Engineer: This site asks a nanobody to cover hydrophobic side chains on strands while accommodating charged ones on neighbouring helices. The target is a DUF4286 domain-containing protein.

Target: MIIYNVTIKVANAIVTDWEAWMKTEHLPDMMKTGKFSGYRMCALEEVTDDDDSRTFVVQYECENMEAYRSYITEHSEMMRQDGIKRFGSQFIAFRTIMEMIQKG

Starting nanobody: EVQLVESGGGLVQPGGSLTLSCAASGSPLSRFEMAWYRQAPGKKRELVAEIDSISDTFYMDSVKGRFTISRDNAKNSVYLQMNSLRAEDTAVYYCAATELGPSGTIKRHWGQGTLVTVSS

Predicted complex (target, then binder):
């Protein structure tokens, strides 16, 4: 299983609207691509950002690298455009691709 | 701390081409998600293109098909090839490097910018 990990730093000014959009629109739309079998969304705890922001992590589950590459080729650009059009530069993302080597 | 220096900006006619370069020092580029941003006078700074550590690319619709972002980790550099330039591409272009900090938060580093002017 492949984990598509997205860390997102979100300005406090937009956090409520961004979080609502993630939960009601963006996460459902990501699942509708058919390329992910599940996700989890977490807020980073016990840290202080130095610029009035909050950090979230979303981990999408992919069956394999082929499913991840298919998402990138077919959907990623549209999905990323949507967030940037709504919120501009008030959030920043960092993306990591990982292999799940054990689960408890 | 990574330091970023942009170069390659200048004056060009509409339809022309430029290649921007971003040289990094102080840290290997392979650990960063890299991006080009631009800021026109009186406008907000906006994303142009991104390239992640495994060379996946993303382009804003306004530049897709005309601009190409690339990285050369051996030269510790990122490039933006700009073709079919238009007046609305006139801006200061900034290189940005994004990484995870020790606590799992995001850190972003900026270059000083390079001016691109597209004018008849």
């Amino acid at each position: 299983m492949i984990i598509y990990n997205v860390t997102i730093k979100v300005a406090n000014a937009i956090v409520t609207d961004w979080e609502a959009w993630m939960k009601t629109e963006h996460l459902p739309d990501m699942m509708k691509t058919g390329k992910f079998s599940g996700y989890r969304m977490c807020a980073l705890e016990e840290v202080t950002d130095d610029d009035d922001s909050r950090t979230f992590v979303v981990q999408y589950e992919c069956e394999n690298m082929e499913a991840y590459r298919s998402y990138i080729t077919e959907h990623s650009e549209m999905m990323r455009q949507d967030g940037i059009k709504r919120f501009g530069s008030q959030f920043i993302a960092f993306r990591t691709i990982m292999e799940m080597i054990q689960k408890g | 701390e990574v330091q970023l220096v942009e170069s390659g900006g200048g004056l060009v006619q509409p339809g022309g081409s430029l290649t921007l370069s971003c040289a990094a020092s102080g840290s290997p580029l392979s650990r960063f998600e890299m991006a080009w941003y631009r800021q026109a006078p009186g406008k907000k700074r906006e994303l142009v293109a991104e390239i992640d550590s495994i060379s996946d690319t993303f382009y804003m619709d306004s530049v897709k098909g005309r601009f190409t972002i690339s990285r050369d980790n051996a030269k510790n550099s990122v490039y933006l090839q700009m073709n079919s330039l238009r007046a609305e591409d006139t801006a200061v272009y900034y290189c940005a490097a994004t990484e995870l900090g020790p606590s799992g938060t995001i850190k972003r580093h900026w270059g000083q910018g390079t001016l691109v002017t597209v004018s008849s």

Analyst: All structures and binding effects here are computed; none is measured. Numbering is sequential along each chain, not an antibody scheme. Each mutant builds on the incumbent, the best binder so far, and is compared with it.

Engineer: Binder Asp56 hydrogen-bonds to target Tyr68 and pairs with Arg69. Binder Ile106, in CDR3, rests on target Thr7 to Lys9 and Ile92 to Phe94, with a backbone hydrogen bond to Lys9. Do aspartate 56 to methionine and isoleucine 106 to aspartate weaken or strengthen binding?

Analyst: They greatly weaken predicted binding, and no reliable pose emerges. Burying a charge while losing a salt bridge is plausibly costly.

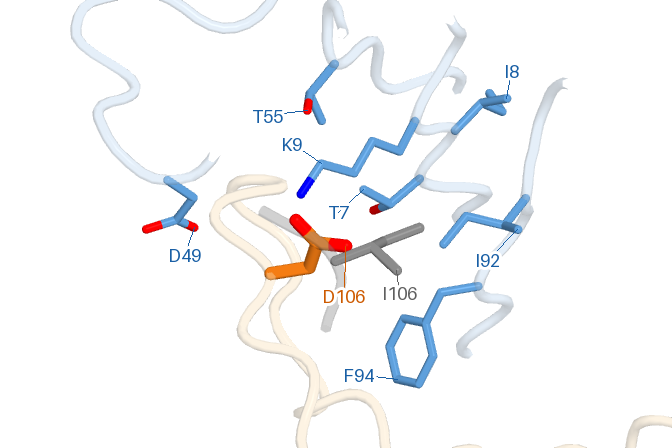
Isoleucine 106 to aspartate, old side chain gray and new orange, with target residues including Thr7, Lys9 and Phe94 in blue. In every panel, a dashed line is a polar contact in that particular model; the text goes by what most predictions agree on, which may be fewer bonds.

Engineer: Binder Glu33, in CDR1, touches target Phe94 and bonds to Arg95's side chain and backbone; binder Thr105 touches target Val47. How do glutamate 33 to lysine and threonine 105 to glutamine change affinity?

Analyst: Predicted affinity is about unchanged. Gln105 keeps the Val47 contact. Lys33 approaches positive Arg95, but a hydrogen bond to target Ala93's backbone may compensate.

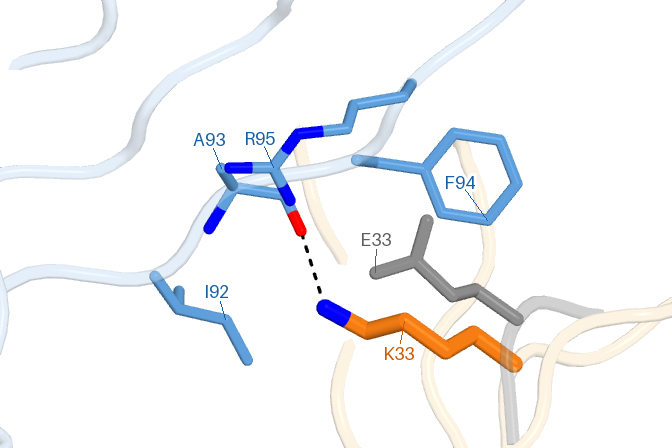
Glutamate 33 to lysine, near target Ala93, Phe94 and Arg95.

Engineer: Binder Phe58, in CDR2, lies against target helix residues Glu77, Arg80, Gln81 and Ile84. Good or bad for binding: phenylalanine 58 to isoleucine, with isoleucine 106 to tyrosine on the strands?

Analyst: Very bad, by prediction. No dependable pose shows why, though tyrosine may be too bulky there.

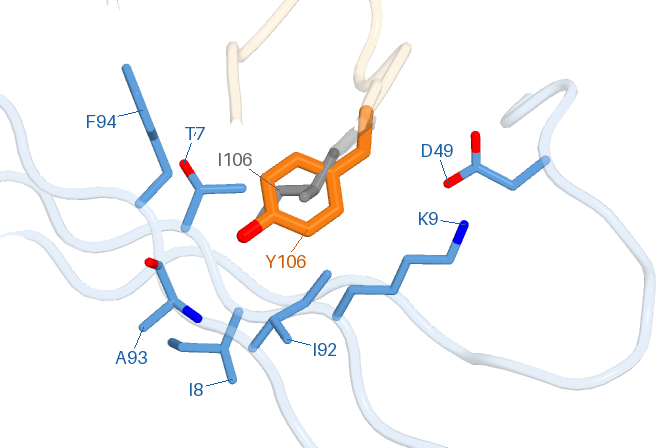
Isoleucine 106 to tyrosine, near target Lys9, Ile92 and Phe94.

Engineer: Binder Ile54 only grazes target Arg69 and Ile97. With isoleucine 54 to aspartate, plus glutamate 33 to tyrosine beside target Arg95, how would the binder fare?

Analyst: It is expected to match the incumbent. Asp54 makes no lasting contact. Tyr33 leans on target Phe94 and Arg95 and keeps the backbone bond, perhaps offsetting the lost salt bridge.

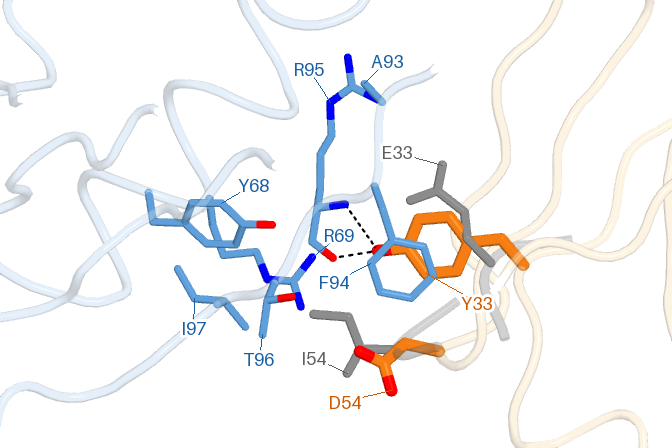
Glutamate 33 to tyrosine and isoleucine 54 to aspartate, near target Arg69, Phe94 and Arg95.

Engineer: Binder Tyr59's backbone hydrogen-bonds to target Gln81. Is tyrosine 59 to proline, with isoleucine 106 to phenylalanine on the strands, worth synthesizing for tighter binding?

Analyst: No, predicted binding is far worse. Pro59 keeps its bond, but Phe106 loses the one to target Lys9, and binder Phe58 leaves target Gln81 and Ile84. Either substitution might shift the binder.

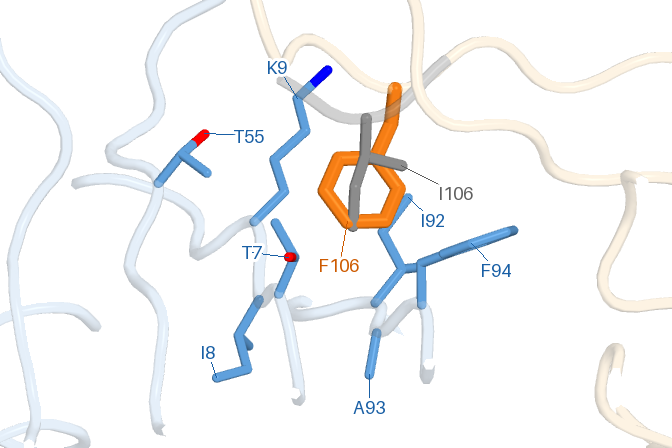
Isoleucine 106 to phenylalanine, near target Thr7, Lys9 and Phe94.

Engineer: Is binding diminished by glutamate 33 to lysine, beside target Arg95, with isoleucine 106 to leucine on the strands?

Analyst: No, modelled binding holds steady. Lys33 again bonds to target Ala93. Leu106 keeps most strand contacts and the bond to target Lys9, so a similar aliphatic side chain seems to fit.

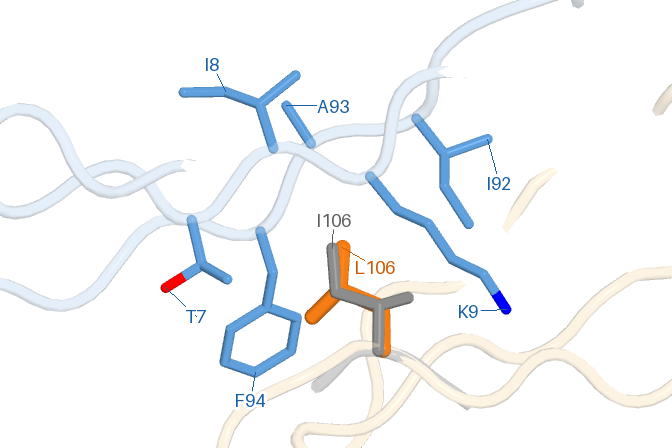
Isoleucine 106 to leucine, near target Lys9, Ile92 and Ala93.

Engineer: Binder Ser53 has no persistent contact. Does serine 53 to isoleucine, with isoleucine 106 to leucine on the strands, weaken or strengthen binding?

Analyst: The pair strengthens predicted binding and carries forward. Ile53 reaches target Phe94, though binder Thr98 loses that contact, and Leu106 sits as before. Covering the aromatic ring probably helps, but neither substitution appears alone.

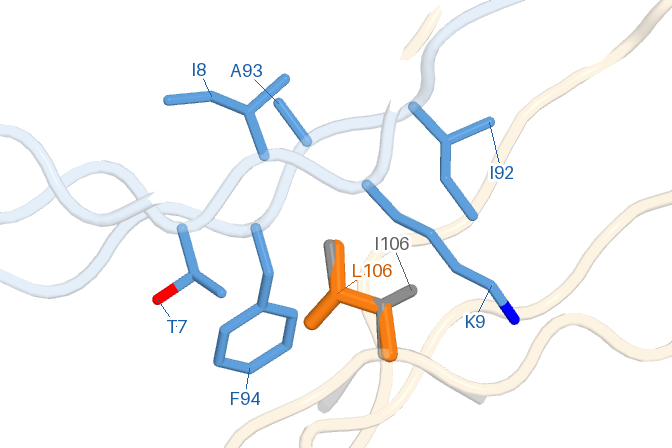
Isoleucine 106 to leucine, near target Thr7, Lys9 and Phe94.

Engineer: Binder Asp56 pairs with target Arg69, and binder Phe58 covers the helix. How do aspartate 56 to serine and phenylalanine 58 to valine change affinity?

Analyst: Computed affinity hardly moves, so the incumbent stays. Ser56 only brushes the target, and Val58 retains just target Glu77 and Arg80. A new salt bridge from binder Asp52 to Arg80 may compensate.

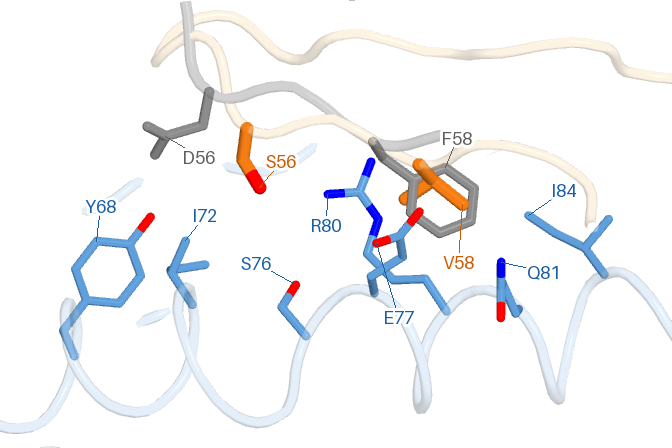
Phenylalanine 58 to valine and aspartate 56 to serine, near target Glu77, Arg80 and Ile84.

Engineer: Binder Arg108 touches target Ile92. Good or bad: arginine 108 to serine, with phenylalanine 58 to arginine against the helix?

Analyst: The prediction is very bad. Ser108 scarcely reaches Ile92, and Arg58 sits near target Arg80 and Arg95, suggesting charge repulsion on top of lost packing.

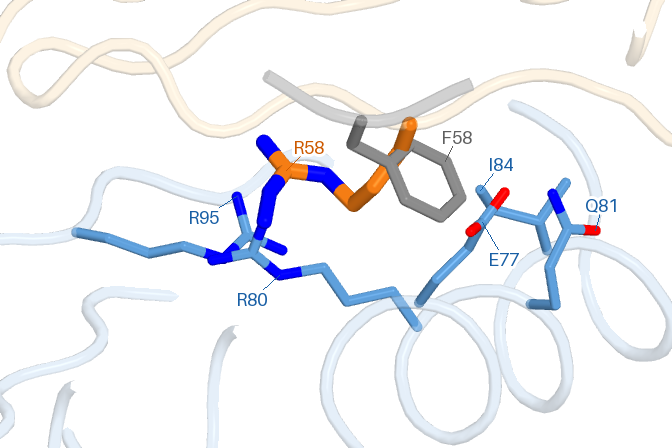
Phenylalanine 58 to arginine, near target Arg80, Ile84 and Arg95.

Engineer: Binder Glu33 and Glu50 pair with target Arg95 and Arg80, respectively. How would glutamate 33 to leucine with glutamate 50 to tyrosine fare?

Analyst: Far worse than the incumbent, as modelled. Leu33 touches target Phe94, and Tyr50 offers Arg80 only a hydrogen bond. Since other mutants tolerate losing Glu33, the missing charge at 50 is the likelier cause.

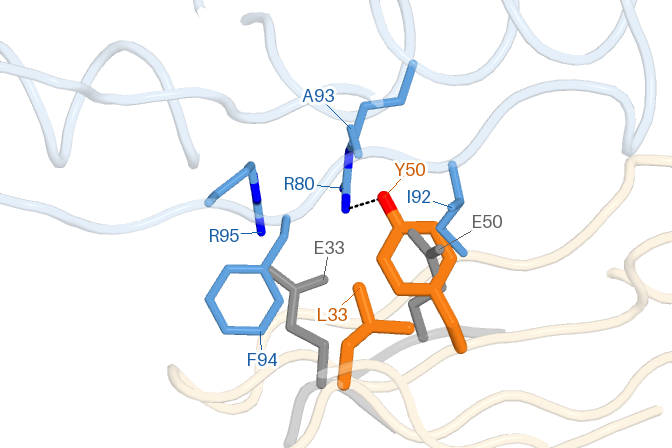
Glutamate 33 to leucine and glutamate 50 to tyrosine, near target Arg80, Phe94 and Arg95.

Engineer: Binder Thr98 skims target Ile92 to Phe94. Is threonine 98 to isoleucine, with glutamate 33 to threonine beside target Arg95, worth synthesizing?

Analyst: Yes, predicted binding improves, and both carry forward. Ile98 presses against target Ile92, Thr33 keeps target Phe94, and binder Glu50 picks up target Arg95. Added hydrophobic contact and the transferred salt bridge may both contribute.

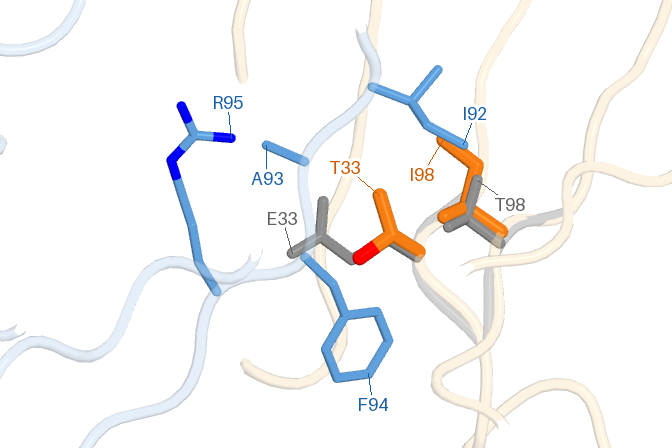
Glutamate 33 to threonine and threonine 98 to isoleucine, near target Ile92, Phe94 and Arg95.

Engineer: Binder Glu50 now pairs with target Arg80 and Arg95, and binder Asp56 engages target Tyr68 and Arg69. Is binding diminished by glutamate 50 to methionine with aspartate 56 to isoleucine?

Analyst: Yes, predicted binding falls sharply, with no trustworthy pose. Removing both acids presumably leaves those arginines short of partners.

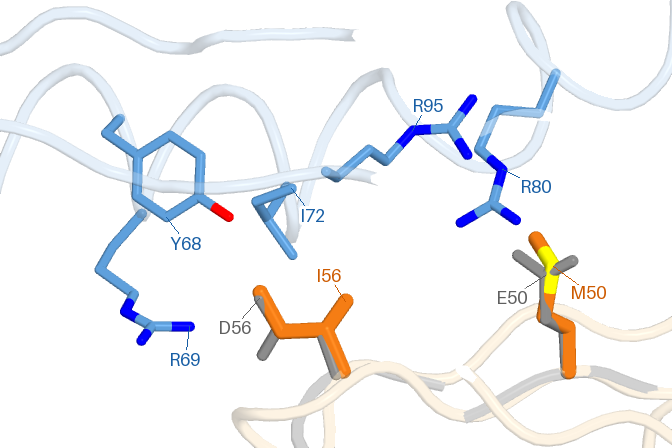
Aspartate 56 to isoleucine and glutamate 50 to methionine, overlaid on the earlier design's pose near target Arg69, Arg80 and Arg95.

Engineer: Binder Leu100 touches target Phe94; binder Thr105 now touches target Asp49 and hydrogen-bonds to Thr55. How do leucine 100 to tyrosine and threonine 105 to isoleucine change affinity?

Analyst: They lower expected affinity. Tyr100 adds contact with target Thr7, while Ile105 moves to target Val47. Losing the hydrogen bond may outweigh the added packing.

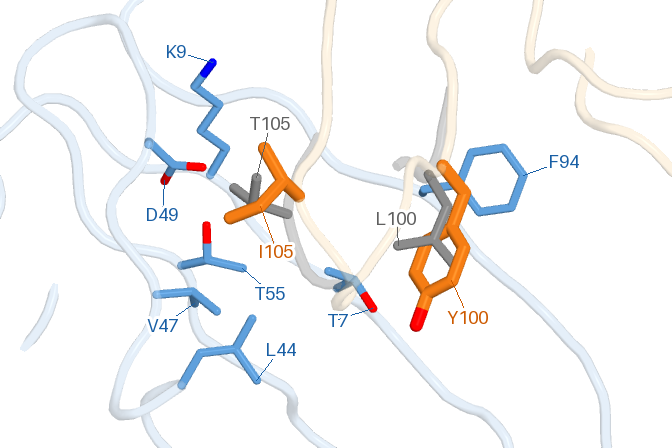
Threonine 105 to isoleucine and leucine 100 to tyrosine, near target Val47, Thr55 and Phe94.

Engineer: Binder Ile54 grazes target Tyr68, Arg69 and Ile97; binder Gly101 has no stable contact. Good or bad: isoleucine 54 to tyrosine with glycine 101 to leucine?

Analyst: Good, by prediction, and both carry forward. Tyr54 lies on target Thr96 and Ile97 and hydrogen-bonds to the latter's backbone, plausibly securing that strand. Binder Leu47 also reaches target Ile84. Leu101 makes no lasting contact, so any contribution is unexplained.

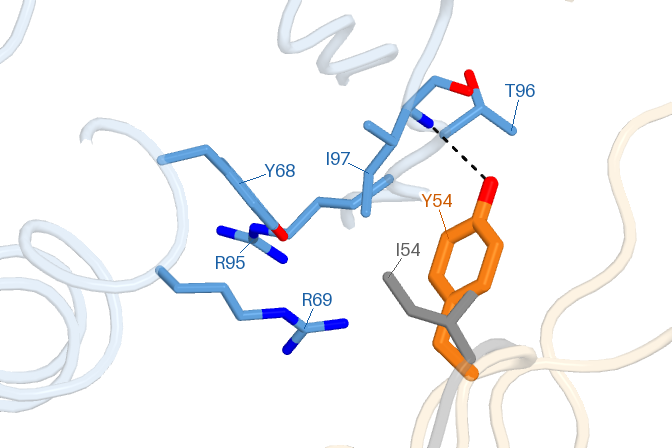
Isoleucine 54 to tyrosine, near target Arg69, Thr96 and Ile97.

Engineer: Binder Thr33 touches target Phe94, and binder Leu106 spans two strands. How would threonine 33 to valine with leucine 106 to glutamine fare?

Analyst: It is predicted to fall far below the incumbent. Val33 keeps its contact. Gln106 adds a hydrogen bond to target Thr7's backbone, but that may not repay burying a polar amide.

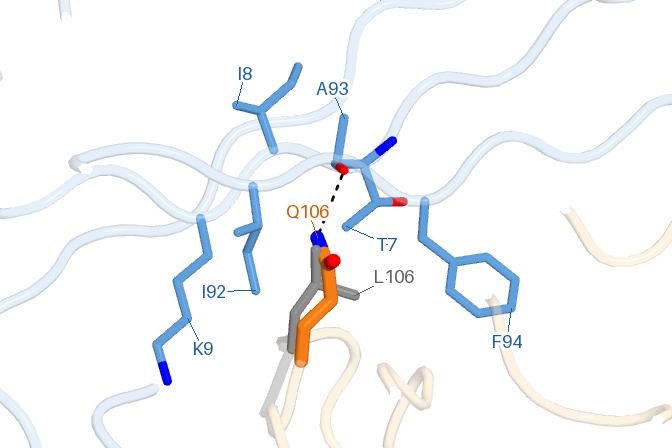
Leucine 106 to glutamine, near target Thr7, Lys9 and Phe94.

Engineer: Binder Glu50 pairs with target Arg80. Is glutamate 50 to glutamine, with leucine 106 to methionine on the strands, worth synthesizing?

Analyst: No, computed binding is far worse. Met106 keeps leucine's contacts, while Gln50 trades the salt bridge for a hydrogen bond. That points to the lost charge, though methionine may share the blame.

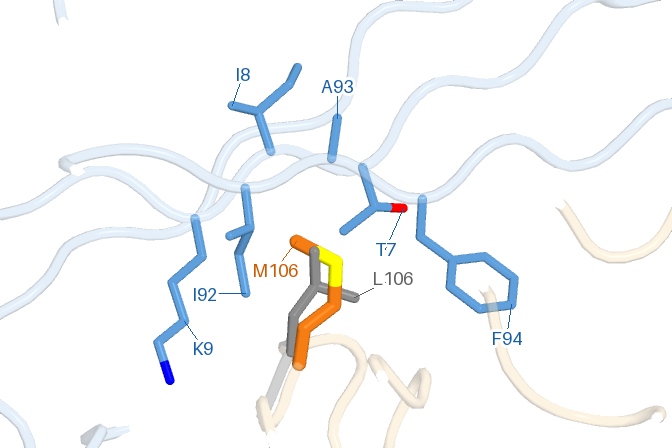
Leucine 106 to methionine, near target Lys9, Ile92 and Phe94.

Engineer: Which design is best overall?

Analyst: The incumbent, carrying Thr33, Ile53, Tyr54, Ile98, Leu101 and Leu106. It is predicted to bind far better than the start, with a confidently modelled interface.

Final nanobody: EVQLVESGGGLVQPGGSLTLSCAASGSPLSRFTMAWYRQAPGKKRELVAEIDIYSDTFYMDSVKGRFTISRDNAKNSVYLQMNSLRAEDTAVYYCAAIELLPSGTLKRHWGQGTLVTVSS

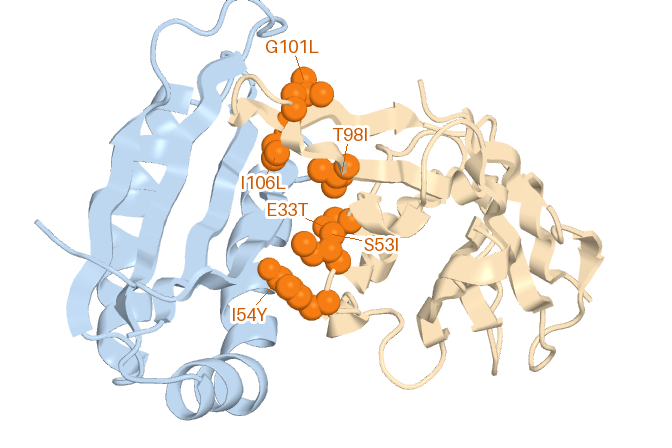
The final complex, target pale blue and binder pale orange, with side chains that differ from the start as orange spheres.

Engineer: What does this target want from a binder?

Analyst: Paired substitutions make each preference an inference. The predictions favor isoleucine or leucine at binder position 106, with its backbone bonded to target Lys9, and an acid at 50 facing target Arg80. They favor hydrophobic side chains at 53 and 98 over target Phe94 and Ile92, and tyrosine at 54 against target Ile97. Binder Phe58, Met60, Asp61 and Lys64 cover the helix, though valine at 58 with serine at 56 is tolerated, and position 33 accepts varied chemistry. They disfavor polar or aromatic side chains at 106, a neutral residue at 50, and positive charge at 58.